# Review of a minibinder against steroid delta-isomerase

Target, steroid delta-isomerase from Alphaproteobacteria: MSTPNGAAVAPPPAPAAPVLMGAARYVAFFEALTPEAVERLSDVTTPDIHFVDPFNDVVGLAALQRVFRGMYKDMDGPRFRVTHRAFDGDVCFLRWEFTGRVRRLRADWRIIGMTELRFAEDGRVRQHVDHWDAGRQFHERLPVIGALVRWVRRKAGHG

Starting binder: DDLLIADNGKYLIALFIYRRLPNDRVRASIYVYKDNKAVATYTYEGPKKDLKKVLEKYKEKWAKR

This is the structural model for those sequences.
Amino acid sequence: MSTPNGAAVAPPPAPAAPVLMGAARYVAFFEALTPEAVERLSDVTTPDIHFVDPFNDVVGLAALQRVFRGMYKDMDGPRFRVTHRAFDGDVCFLRWEFTGRVRRLRADWRIIGMTELRFAEDGRVRQHVDHWDAGRQFHERLPVIGALVRWVRRKAGHG
Amino acid sequence: DDLLIADNGKYLIALFIYRRLPNDRVRASIYVYKDNKAVATYTYEGPKKDLKKVLEKYKEKWAKR
């Protein structure tokens, strides 16, 4: 970069290198997620990870693991596929598709969602916030993955 | 994997695929890092098979700086 006249143009905020690498690891981890991988979430998240969706607001690796273990208790073949990735500085935004079969309803679900990620300095995710894409997808009633897991956790958590 | 990295001794060059397109084409960002901070950003759209050549182009470009 050799343009001293920075007042005219500034490049869009790029992520720091650890953030870029951490986001790539996180996406790969979730696209290859299995029940066994849930036990290795510490590879890509901080111990104090804050996870939020419309139905969950939890802190800590153990609480996060309970959310995803619950998903596997309720669903056959849950799969995430990240379709779009974007950065605004050190904040990562994802658009993803989720598919799986809900055992109790004997129904296949396809969910489109968006996620906001924030990172520790070492690139592990410290905050994961799921958002419903209400704009172009408003006519689709898309439950977020956390809602399904939280509903089941409530039922299972009292047993 | 969506990330390719090259290090030229002065800078780290990272090529990040952010979108896959039909016919094995991709859209990618190329970030040039010094001390973990981006000092330049570029974009690429084209065949996935050419990504290593694209990465090498930026590795060499920034080795001369």

All complexes were modeled, and every binding outcome was predicted from them rather than measured.

## The target's N-terminal segment and the strand around H84

The first design made V39I in the starting binder, which served as the template. V39, on the binder's fourth strand, had no lasting contact with the target. The substitution was expected to reduce affinity and was dropped. Isoleucine also stayed clear of the target, so the contacts offered no explanation.

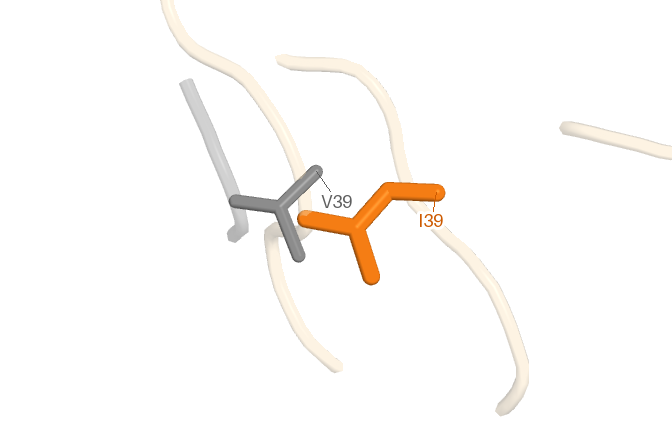
Binder substitution V39I, old side chain gray and new orange, with no target residue (otherwise blue) near enough to draw. Each close-up shows one of several predicted models, with close polar atoms joined by dashes; some don't hold up in repeat predictions, and the text doesn't count them.

R19N+Y33F+A38L altered binder R19 and A38, which grazed target H84 and A14 respectively, and Y33, which hydrogen-bonded to the target's P15 backbone and lay against A16, A17 and L20. The combination was predicted to be severely damaging. The binder could not be placed reliably on the target, leaving the new contacts unknown and the responsible substitution unclear.

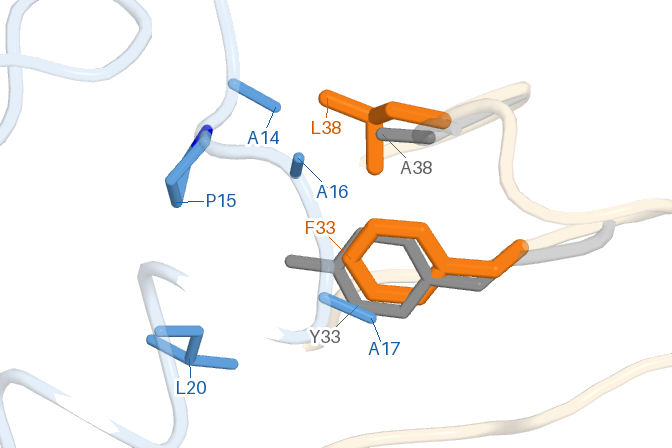
Y33F+A38L, overlaid on the template's pose, with target A14, P15, A16, A17 and L20.

R19H changed only the binder arginine that brushed target H84. It was expected to enhance affinity, and this design became the template. Histidine rested against H84 and hydrogen-bonded to it, while binder Y18 gained packing and a backbone-to-backbone hydrogen bond with target R85. Closer pairing with this target strand probably outweighed a new like-charge approach between binder R20 and target R85.

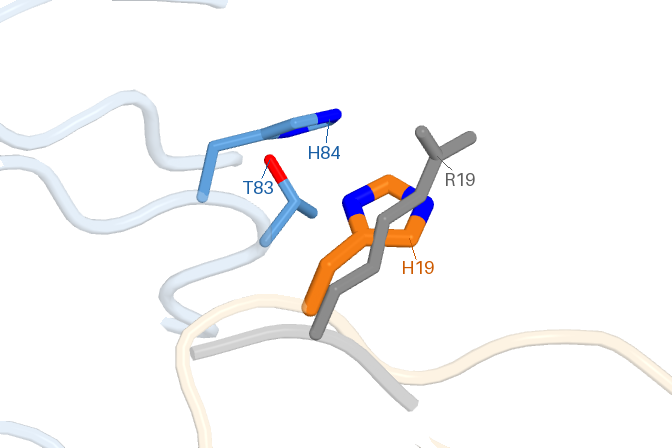
R19H beside target T83 and H84.

Y33F removed the hydroxyl from the binder tyrosine that bonded to the target's P15 backbone. The substitution was predicted to destabilize the complex greatly. Phenylalanine still met target A16, A17 and L20, but the hydrogen bond was gone, and binder Y18 lost its hold on target R85. The hydroxyl therefore seemed to position the binder in a way that ring packing alone could not.

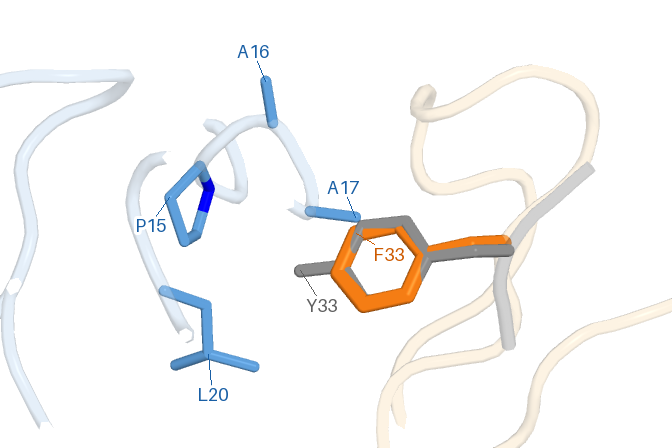
Y33F among target P15, A16, A17 and L20.

## The surface around target L20, M21 and R85

I5W+Y31W enlarged binder I5, which touched target M21, and Y31, which lay along target A14, P15 and L20. The pair was expected to reduce affinity. W5 added target A24 and W31 reached P12 and P13, but the binder shifted: its L3 left target M21 and A24, and its F16 left L20. The bulky rings may have gained peripheral contacts at the expense of the fit against the helix.

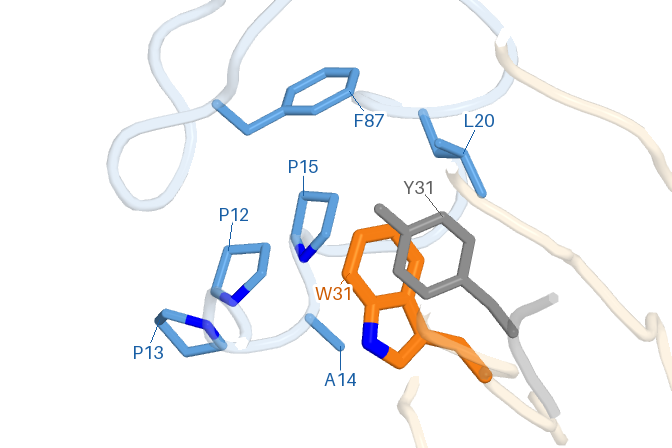
Y31W with target P12, P13, A14, P15, L20 and F87.

F16D+Y18Q replaced two aromatic residues on the binder's second strand. F16 had contacted target L20, R85 and F87, while Y18 had leaned on R85 and paired with its backbone. Predicted to be advantageous, both substitutions entered the template. D16 kept the L20 contact and formed a salt bridge with R85, which binder D2 relinquished. Q18 preserved the tyrosine's contacts, and binder R20 no longer crowded R85. A well-placed negative charge plausibly suited that target arginine, although neither substitution was tested alone.

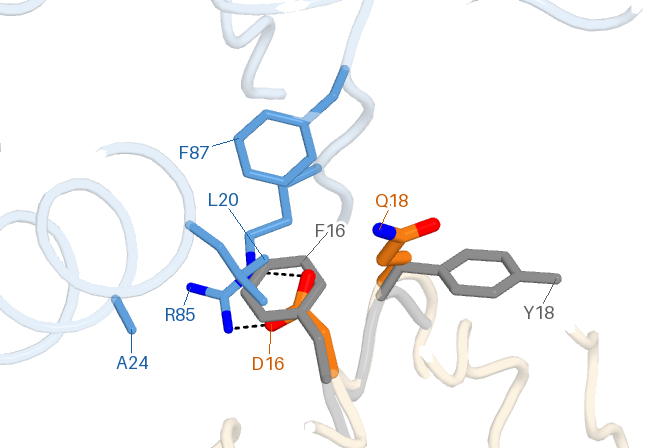
F16D+Y18Q with target L20, A24, R85 and F87.

Y33L put a branched aliphatic side chain in place of the binder tyrosine spanning target P15, A16, A17 and L20. It was expected to reduce affinity sharply. Leucine reached only A17 and made no bond to P15, suggesting that the site needed both the ring's reach and its polar tip.

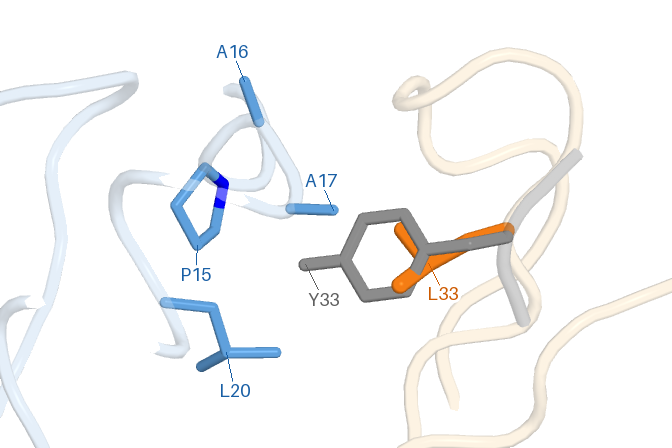
Y33L with target P15, A16, A17 and L20.

D7S removed a charge from the binder's first strand, at a position without persistent target contact. It was predicted to be tolerated, with no clear gain, so the template kept D7. Serine did not engage the target either, which probably explained the indifference.

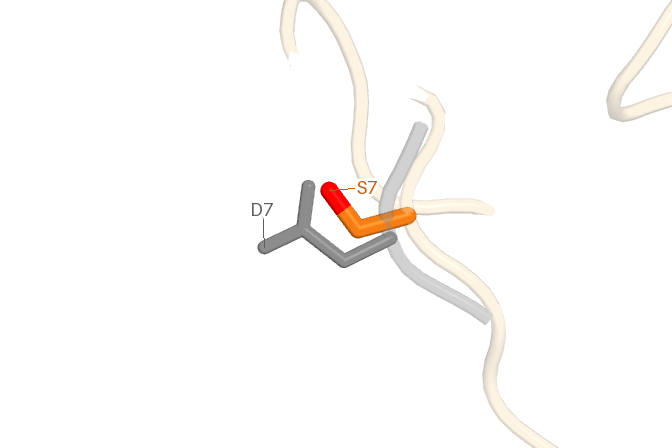
D7S, with no target residue close enough to show.

L12W+D16L+Y31I changed binder L12, which touched target M21; D16, which met L20 and bridged to R85; and Y31, which covered A14, P15 and L20. This design was predicted to destabilize the complex. W12 made no stable contact, L16 lay against target R85 and F87 without a charge pair, and I31 retained only A14. Binder D2 resumed its bridge to R85, but binder L3 lost L20. Thinner packing around target L20 was a likely cost, though no single substitution could be blamed.

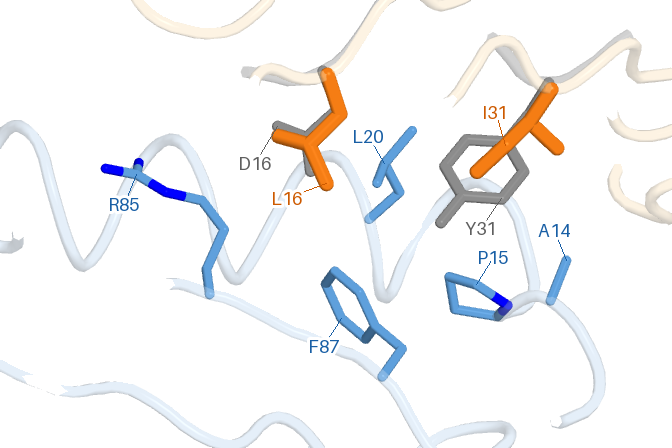
Y31I+D16L with target A14, P15, L20, R85 and F87.

## The binder's periphery and the contacts at target H84 and A17

D24G altered a binder loop residue that made no sustained contact with the target. Affinity was expected to stay about the same, and the substitution was not carried forward. Glycine likewise found no partner, so this side chain appeared to matter little.

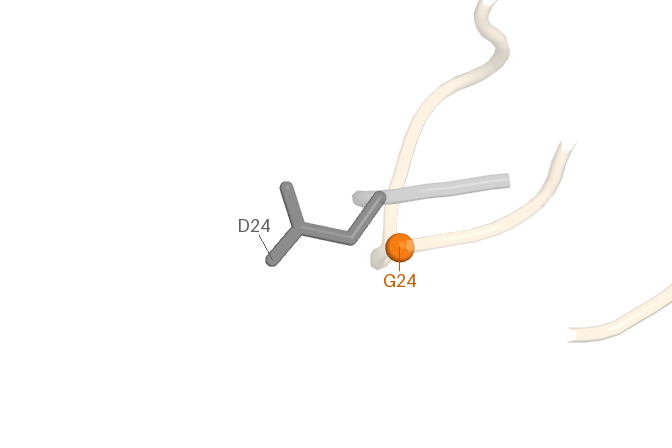
D24G, with no target residue within drawing range.

H19R+S29T+L51A restored arginine where binder H19 had bonded to target H84, and changed S29 on the third strand and L51 in the helix, both outside the interface. The set was predicted to stabilize the complex and became the template. Unlike in the starting binder, R19 now packed and hydrogen-bonded with H84. Binder I17 gained a backbone hydrogen bond to target R85, and binder R20 a salt bridge to target E31. These additions may have supplied the benefit, but their cause was not isolated. Whether arginine engaged H84 apparently depended on the surrounding sequence.

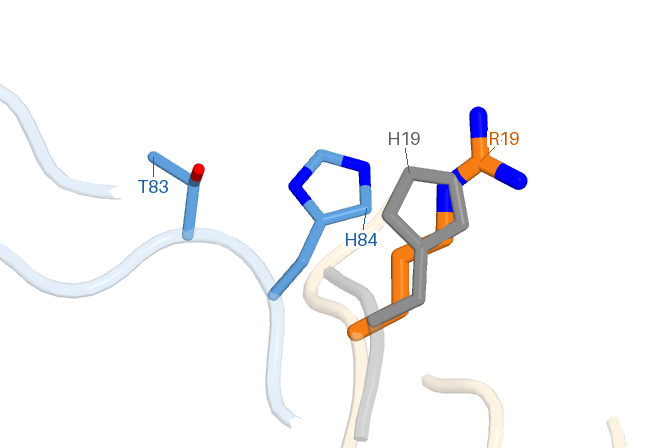
H19R beside target T83 and H84.

R19H+Y33L exchanged the binder's hydrogen-bond partners for target H84 and the P15 backbone. The design was predicted to be highly damaging. H19 maintained the H84 contacts, whereas L33 only skimmed target A17 and L20. Since Y33L alone had fared similarly, loss of the tyrosine was the likelier cause.

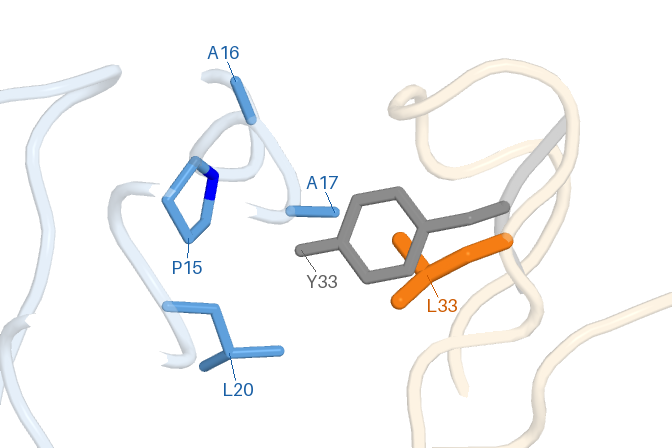
Y33L near target P15, A16, A17 and L20.

R19K+Y31K+N36L replaced binder R19 at target H84, Y31 at A14, P15 and L20, and the loop residue N36, which touched target A17 and P18 and paired with the A17 backbone. Together they were expected to reduce affinity drastically. No dependable binding arrangement emerged, so new contacts could not be assigned. A charge on the nonpolar patch, or loss of a turn-friendly asparagine, might have contributed.

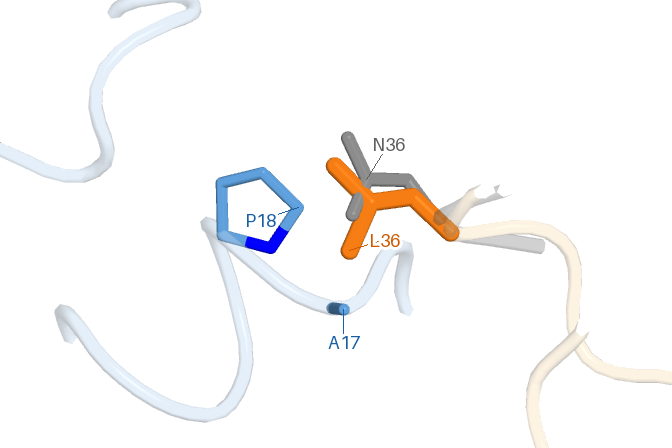
N36L, overlaid on the template's pose, with target A17 and P18.

## The target helix from A17 to E31 and its neighbors

R20K changed the binder arginine that bridged to target E31, hydrogen-bonded to the V82 backbone and sat near the like-charged R81. The substitution was predicted to be tolerated but essentially neutral, and the template retained arginine. Lysine reproduced those interactions and added a backbone pairing with target T83. Either long, positive side chain seemed adequate.

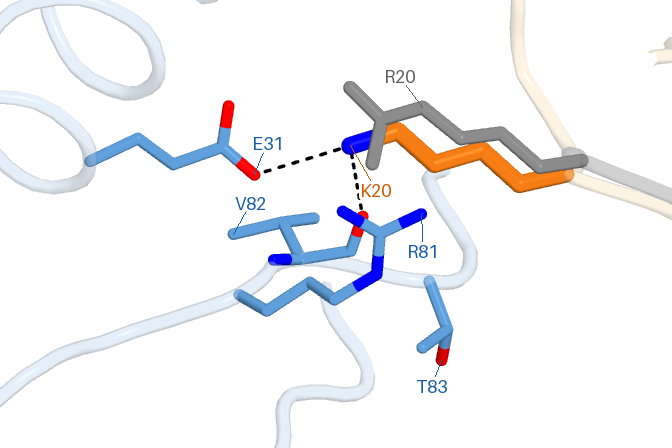
R20K with target E31, R81, V82 and T83.

L3W+I5W+R20H altered binder L3, which nestled against target L20, M21 and A24; I5, which touched M21; and R20, the partner of target E31. The combination was predicted to be damaging. W3 lost L20, W5 scarcely reached M21, and H20 only brushed V82 and T83, without the salt bridge. Binder D2 gained a backbone hydrogen bond to target R85, but poorer helix packing and the missing charge pair probably counted for more.

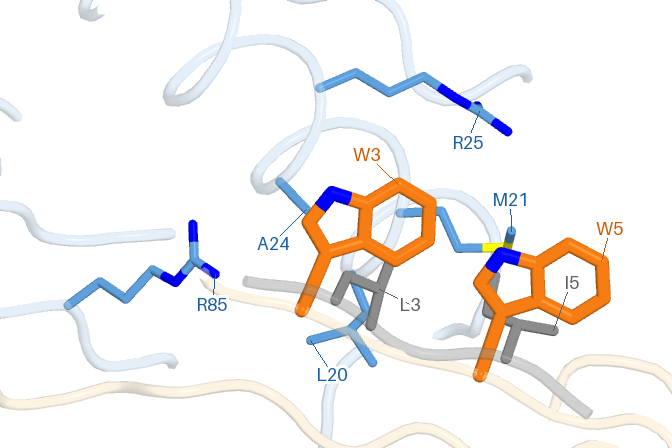
L3W+I5W with target L20, M21, A24, R25 and R85.

L3F+R19K+Y33H changed binder L3 on the target helix, R19 at target H84, and Y33 at target P15, A16, A17 and L20. This design was expected to reduce affinity and was set aside. F3 preserved the helix contacts, while K19 touched H84 without a hydrogen bond. H33 bonded to the P15 and A17 backbones but lost L20. Keeping a polar ring may explain why the penalty was milder than in other designs replacing Y33, though the accompanying substitutions clouded the comparison.

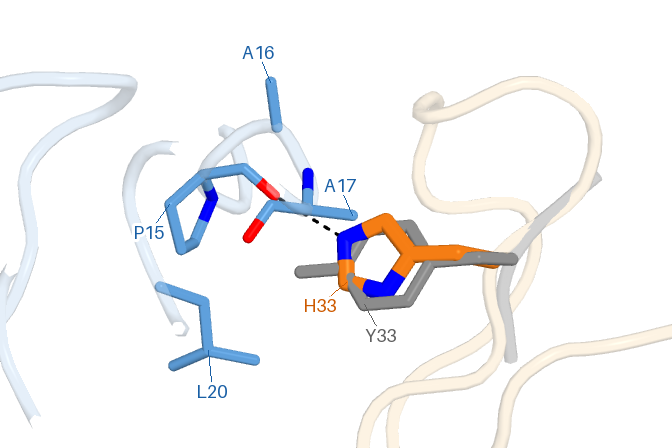
Y33H with target P15, A16, A17 and L20.

## The interface as a whole

The best design was the template established by H19R+S29T+L51A. With position 19 back to arginine, it differed from the start by F16D+Y18Q+S29T+L51A. These substitutions together were expected to enhance affinity greatly, and the interface was modeled with confidence.

Final binder: DDLLIADNGKYLIALDIQRRLPNDRVRATIYVYKDNKAVATYTYEGPKKDAKKVLEKYKEKWAKR

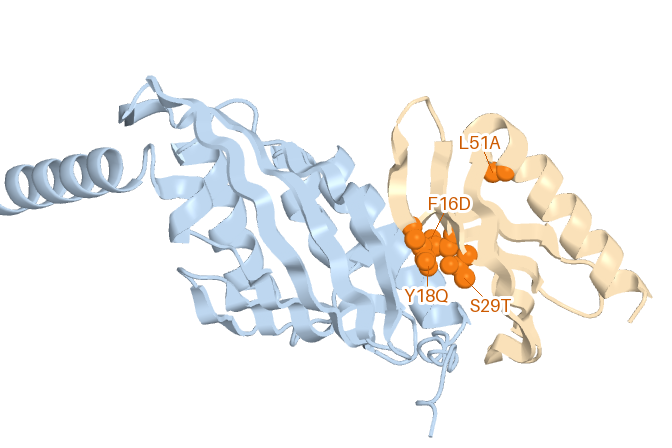
The final complex, with the target pale blue, the binder pale orange and side chains that differ from the start as orange spheres.

The predictions favored a binder that held both the target's N-terminal loop and helix and its R81–R85 strand. The clearest preference was for tyrosine at binder position 33, combining a hydrogen bond to target P15 with packing against L20. Binder Y31 and N36 flanked it, while the moderately sized hydrophobic L3 and I5 covered the helix, although these were only varied in combinations.

Along the target strand, the models favored aspartate at binder position 16 facing R85, backbone hydrogen bonds from positions 17 and 18, arginine or histidine at 19 bonding to H84, and arginine or lysine at 20 facing target E31. They argued most firmly against phenylalanine or leucine at 33. On the weaker evidence of combined substitutions, they also disfavored tryptophan at 3, 5 or 31, removing the charges at 16 or 20, and giving up packing around target L20.